Mutating a minibinder against the cysteine protease Prp

The target is the ribosomal processing cysteine protease Prp from Aminomonas paucivorans. The site runs along a helical surface that includes a cluster of acidic residues, and extends onto neighbouring strands.

Target sequence: MTSVRLFLEAGELVGLEAQGHAGFAPRGRDIVCAAVSVLVQTLELGMEDVIREPSLRIQCDPRKALRRVIWKRSDDPRVTALGETIRLALKAVAEAHPKQVCIVEVERDEANS

Starting binder, 79 residues: SEEEELAEAREELVEAYMRFLRRRVRRRAREGQDPENVILRMLMSAEPIARYIAGYDDEDIEEALEELEEDLREIVEEN

Modelled complex:
Amino acid sequence: MTSVRLFLEAGELVGLEAQGHAGFAPRGRDIVCAAVSVLVQTLELGMEDVIREPSLRIQCDPRKALRRVIWKRSDDPRVTALGETIRLALKAVAEAHPKQVCIVEVERDEANS
Amino acid sequence: SEEEELAEAREELVEAYMRFLRRRVRRRAREGQDPENVILRMLMSAEPIARYIAGYDDEDIEEALEELEEDLREIVEEN
């Protein structure tokens, strides 16, 4: 089972956290876990190497198979487009494979600015 | 055979992905980022590709990641 938490502010993606039970997945589930991993890594690549978003923070914990990618809400339309694209792709994978991928969206309605 | 061709394709994918990760570290090293964090991130990126797509067992993964780590440390030390 791969767990993905999507962090939203006013409906806009501002980060995600992916965590898996890697090493216990059957072969049939390997492709789904790989797909989630590639999508998360693609988000990271776009934010870090293409857009170069200055608020980007990336954290990894190999013991938990955890990767967290977060940024501050941005007016940059490239950030919005990338975030929405990856969010939709992850949700499509989870919809197709609900036994292997669990997605939770966490709305952060903290600032009324 | 189809099985042999698939196994070769999966190995080629892992090798290509690791080449991509090496190129990515070269860009990061020039930017002066924390090398230990960058190396860790790249190893955690390679593992699921080798394990879940290419079907590497634990021994093959350990060997592949050790080789990758050595290469990444060498790249970082060049800067």

From the binder's first helix, Arg24, Arg27 and Arg28 form salt bridges within the target's acidic cluster of Glu44, Glu48 and Asp49. The second helix reaches from the strand residues around target Cys60 to target Asp30 and Ala34. Every structure and outcome here comes from structure prediction, and no binding was measured. Each variant is built from the best design so far, the incumbent, and compared with it.

1. E31F and L40A together are predicted to improve binding. Binder Glu31, in the first helix, gives up its salt bridge to target Arg52, and Phe31 finds no steady partner. In the second helix, Ala40 rests against target Pro62 as leucine did, while binder Met44 loses contact with target Asp61. These contacts do not explain the gain. Both mutations are carried forward.

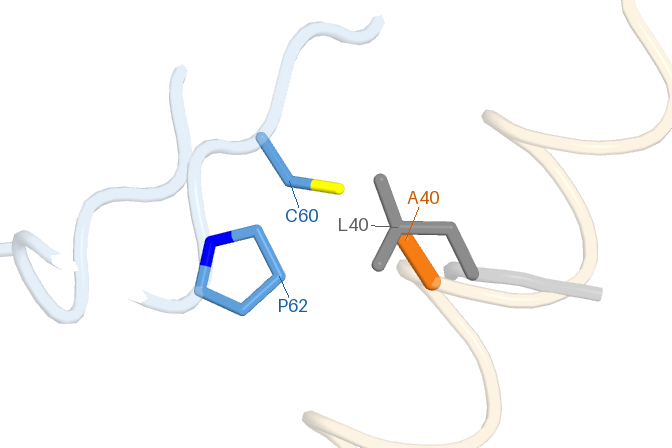
Binder mutation L40A beside target Cys60 and Pro62, with the old side chain gray, the new one orange and target residues blue. The close-ups each come from a single predicted structure, whose polar contacts are dashed; the text goes by what most predictions agree on, which may be fewer bonds.

2. With S45D and I53F, the variant is expected to be a much weaker binder. In the incumbent's second helix, Ser45 hydrogen-bonds to target Gln41 and Arg67, and Ile53 lies against target Ala34. The variant cannot be placed reliably on the target, so its contacts are unknown and neither mutation can be singled out.

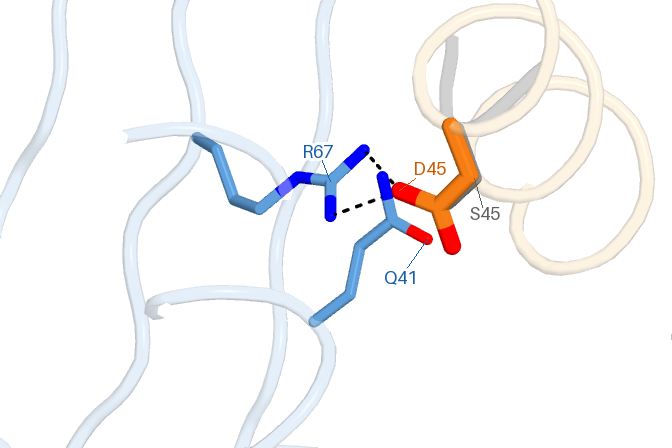
Binder mutation S45D with target Gln41 and Arg67.

3. Pairing I53F with D57P is predicted to impair binding. Binder Asp57 sits in a loop without a steady target contact, and the variant's position is uncertain. An aromatic ring may fit against target Ala34 less well than isoleucine does, although proline could also distort the loop.

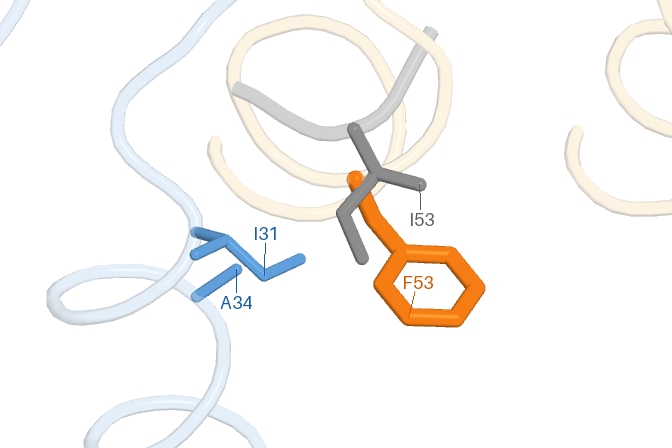
Binder mutation I53F with target Ile31 and Ala34.

4. R27G and E47R are predicted to impair binding severely. Neither binder Arg27 nor Glu47 holds a steady target contact in the incumbent, and no dependable complex emerges, so contacts offer no explanation. Glycine might destabilize the first helix, or the charge reversal might unsettle the second.

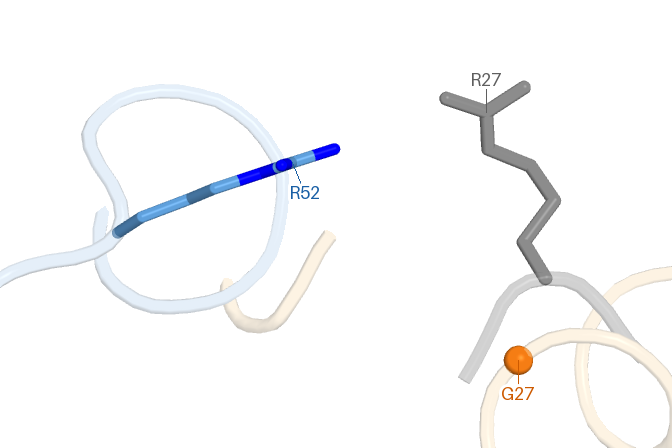
Binder mutation R27G near target Arg52, with the variant overlaid on the incumbent's pose.

5. A much weaker binder is expected from R10Q with R41K. Binder Arg10, in the first helix, has no lasting target partner. Arg41, in the second, bridges to target Glu44 and Glu48, lies against Ile58 and Cys60, and makes a backbone hydrogen bond with Arg67. The variant has no clear placement. Lysine keeps the charge, but may be unable to span these partners without arginine's broad guanidinium group.

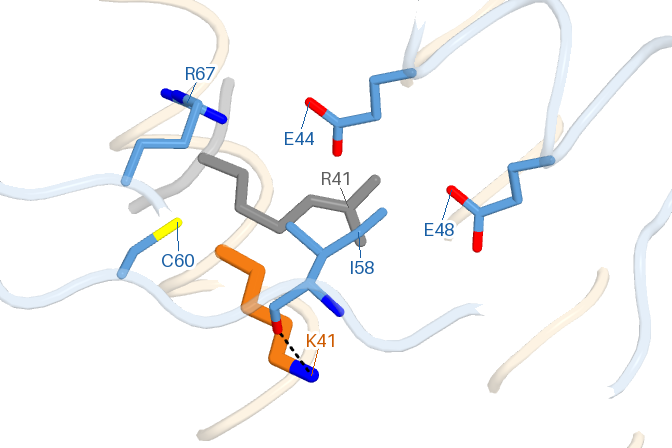
Binder mutation R41K among target Glu44, Glu48, Ile58, Cys60 and Arg67.

6. Y17L combined with I53L is predicted to impair binding greatly. Leucine cannot supply the side-chain hydrogen bond that binder Tyr17, in the first helix, makes to target Gln41. At position 53 it changes the branching of the side chain that meets target Ala34. Either could matter, but the new contacts are unresolved.

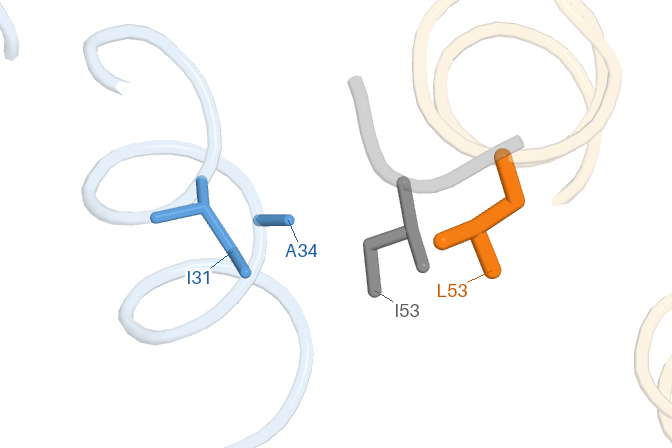
Binder mutation I53L by target Ile31 and Ala34, superimposed on the incumbent's pose.

7. The variant carrying S45N and G55W is expected to be a far weaker binder. Asparagine may not reproduce serine's hydrogen bonds to target Gln41 and Arg67. Binder Gly55 has no steady target contact, but tryptophan could strain its loop. The modelled complex is too uncertain to separate these possibilities.

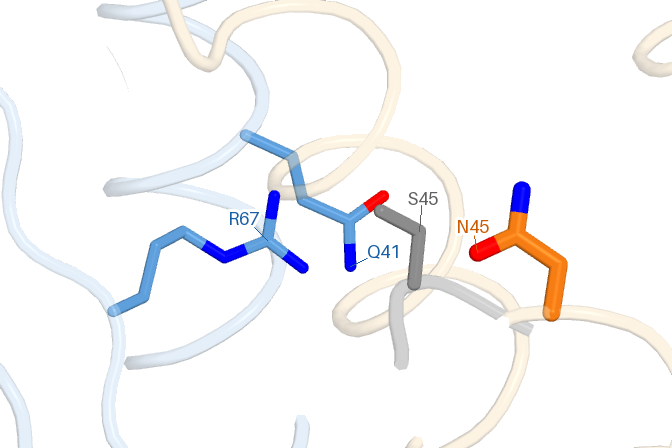
Binder mutation S45N with target Gln41 and Arg67, overlaid on the incumbent's pose.

8. Together, R27A, Q33K and I53F are predicted to impair binding sharply. In the incumbent, Arg27 lacks a steady partner and the loop residue Gln33 only grazes target Glu48. The variant settles into no reliable position. Every replacement of binder Ile53 so far has accompanied a loss, which suggests that its fit against target Ala34 matters, though it has never changed alone.

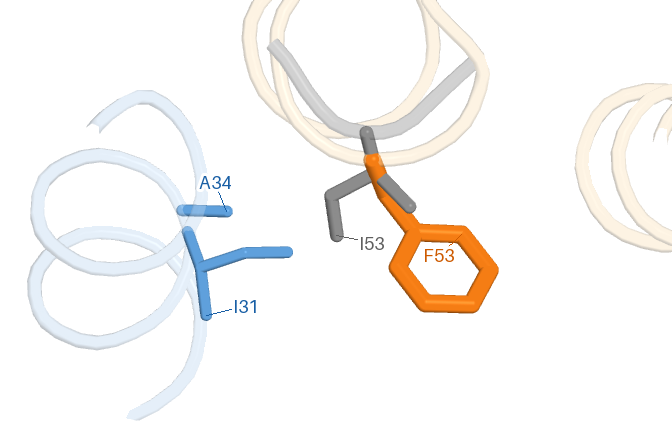
Binder mutation I53F next to target Ile31 and Ala34.

9. R28N plus S45H is expected to give a much weaker binder. Asparagine removes the charge that pairs binder Arg28 with target Glu48 and Asp49, while histidine may be too bulky beside target Gln41 and Arg67. With no trustworthy arrangement for the variant, the cause stays open.

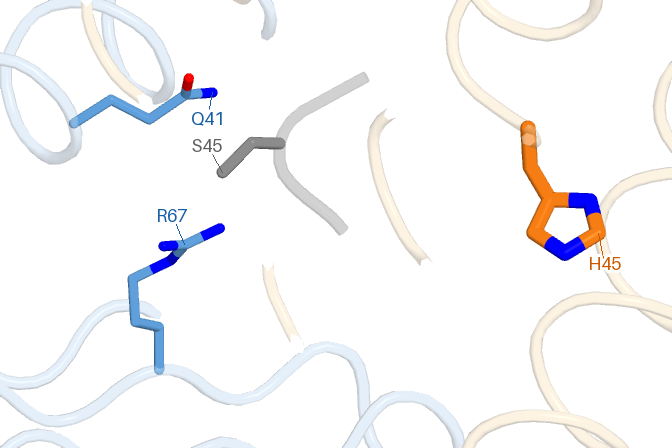
Binder mutation S45H with target Gln41 and Arg67, placed on the incumbent's pose.

10. Combining R41K with Y52T is predicted to impair binding heavily. Binder Tyr52, in the second helix, hydrogen-bonds to the backbone of target Gly23 and touches Asp30 and Cys33. What threonine does there is unresolved. This second large loss involving R41K points toward a need for arginine at position 41, without isolating it.

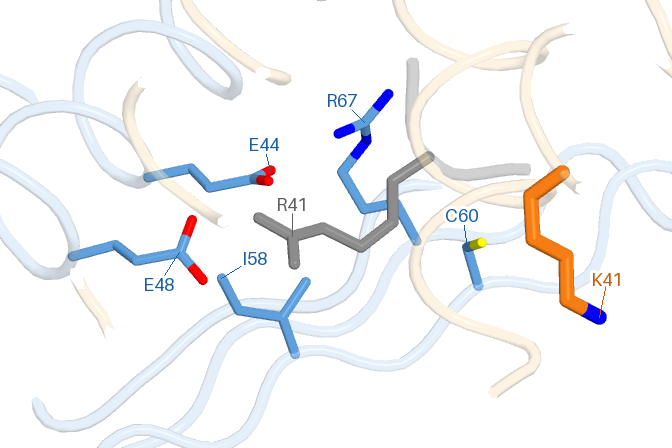
Binder mutation R41K with target Glu44, Glu48, Ile58, Cys60 and Arg67, overlaid on the incumbent's pose.

11. A weaker binder is expected when F20N joins Y52H. Binder Phe20, in the first helix, makes a hydrophobic contact with target Leu45, for which polar asparagine is probably a poor partner. Histidine also lacks tyrosine's reach toward target Gly23. Neither new side chain can be located with confidence.

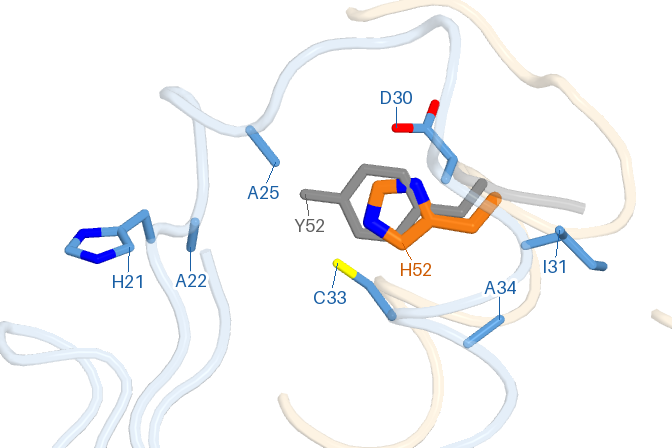
Binder mutation Y52H amid target residues including His21, Asp30, Cys33 and Ala34.

12. Y17W and F20L are predicted to impair binding by a wide margin. Tryptophan alters the size and hydrogen-bonding geometry of the residue facing target Gln41, and leucine offers target Leu45 less surface than phenylalanine. The variant's placement is unreliable, but with variants 6 and 11 it suggests that the original aromatic pair suits this patch.

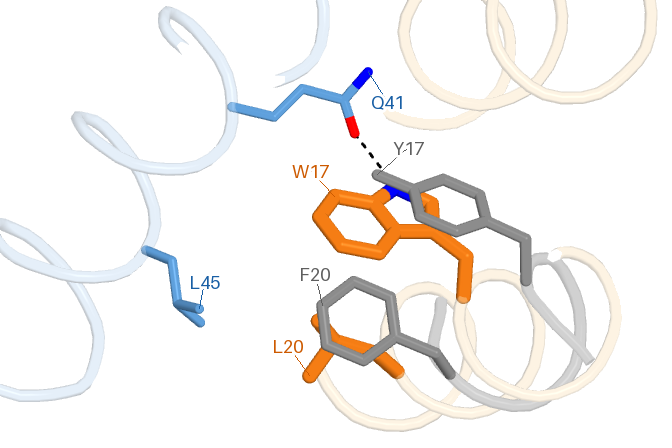
Binder mutations Y17W and F20L with target Gln41 and Leu45.

13. R28L, Q33K and D60E are predicted to improve binding greatly. Binder Leu28 loses arginine's salt bridges to target Glu48 and Asp49 but still touches Glu48. Lys33 now lies against Glu48 and forms a salt bridge with it, and binder Phe31 gains contact with target Arg52. Position 60, in the third helix, has no steady contact before or after. Supplying the positive charge from the loop may suit this patch better, although Q33K did not rescue variant 8. This variant replaces variant 1 as the incumbent.

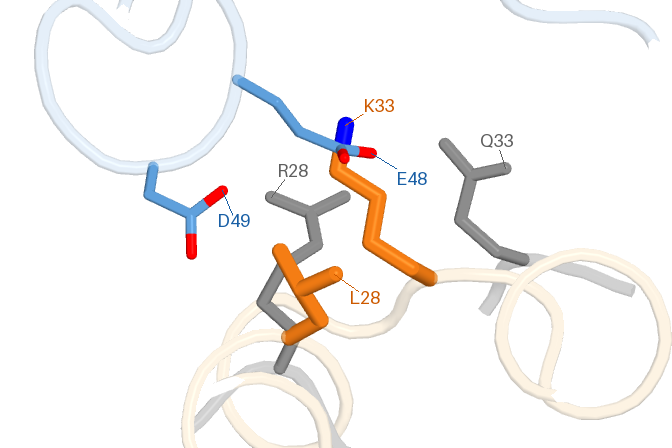
Binder mutations R28L and Q33K with target Glu48 and Asp49.

14. With S45D and Y52D, the variant is expected to be a much stronger binder. Binder Asp45 keeps the packing and backbone hydrogen bond with target Gln41, and trades serine's other hydrogen bonds for a salt bridge to target Arg67. That pairing may outweigh the nearby like charge of target Glu44. Asp52 still touches target Asp30, but loses tyrosine's contact with Cys33 and its hydrogen bonds to the backbone of His21 and Gly23. Elsewhere, binder Arg41 gains packing against target Arg67, and binder Arg24 loses its bridge to target Glu44. S45D also appeared in variant 2, so that loss may reflect I53F or the earlier background. Both mutations join the incumbent.

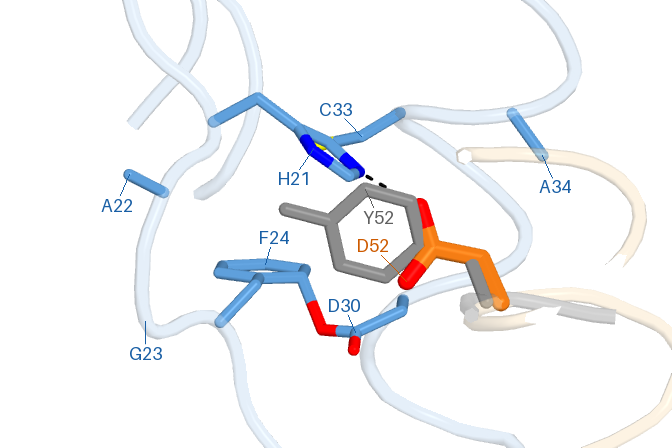
Binder mutation Y52D with target residues including His21, Gly23, Asp30 and Cys33.

15. R27E with L28I is predicted to impair binding severely. In this incumbent, Arg27 touches target Asp49 and forms a salt bridge with it, whereas Glu27 merely brushes target Arg52. Ile28 keeps the contact with target Glu48, but binder Arg24 and Phe31 lose their packing against Asp49, as does binder Lys33 against Glu48. A negative charge facing the acidic cluster is a plausible cause, though isoleucine's branching could contribute.

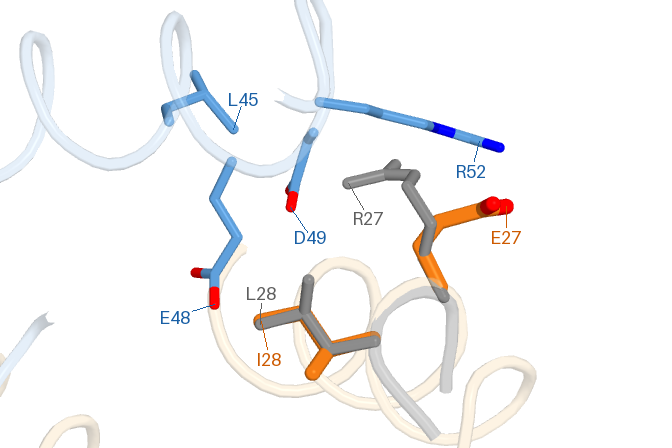
Binder mutations L28I and R27E with target Leu45, Glu48, Asp49 and Arg52.

16. P48N and R51S are expected to yield a far weaker binder. In the second helix, binder Pro48 sits against target Ser37, while Arg51 has no steady partner. The variant's contacts cannot be determined. Losing proline may alter both the packing and the local shape of the helix.

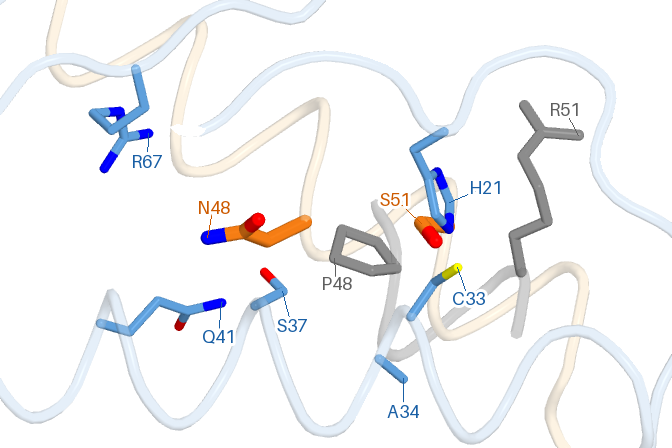
Binder mutations P48N and R51S near target residues including Ala34, Ser37 and Gln41, overlaid on the incumbent's pose.

The best design is variant 14, which is expected to be a much stronger binder than the starting sequence. It carries R28L, E31F, Q33K, L40A, S45D, Y52D and D60E, and its interface is predicted with confidence.

Final sequence: SEEEELAEAREELVEAYMRFLRRRVRRLARFGKDPENVIARMLMDAEPIARDIAGYDDEEIEEALEELEEDLREIVEEN

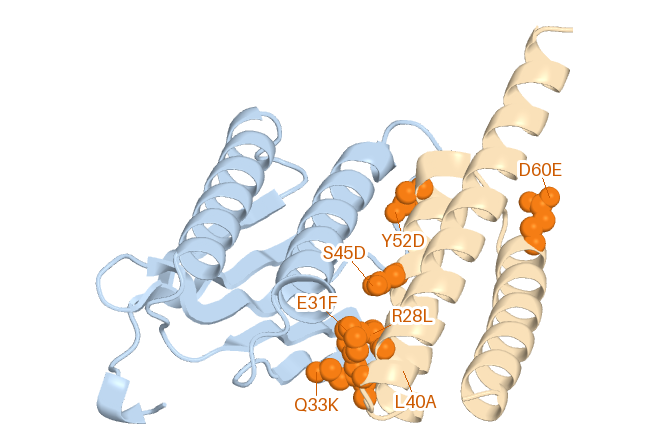
The whole final complex, with the target pale blue, the binder pale orange and side chains that differ from the start as orange spheres.

Against this target, the predictions favor positive side chains facing Glu44, Glu48 and Asp49, supplied by binder Arg24, Arg27, Lys33 and Arg41, with Leu28 and Phe31 packed alongside. They also favor a design with aspartate at binder position 45, paired with target Arg67, and at 52, where a ring appears dispensable. Along the target's helical surface, they support keeping binder Tyr17 as a hydrogen-bond partner for Gln41, and the nonpolar Phe20, Pro48 and Ile53 against target Leu45, Ser37 and Ala34, respectively.

The predictions disfavor designs with an acid at binder position 27, lysine at 41, asparagine or histidine at 45, or the replacements tried at 17, 20, 48 and 53, even conservative ones. Because every variant combines mutations, each preference at a single position remains an inference.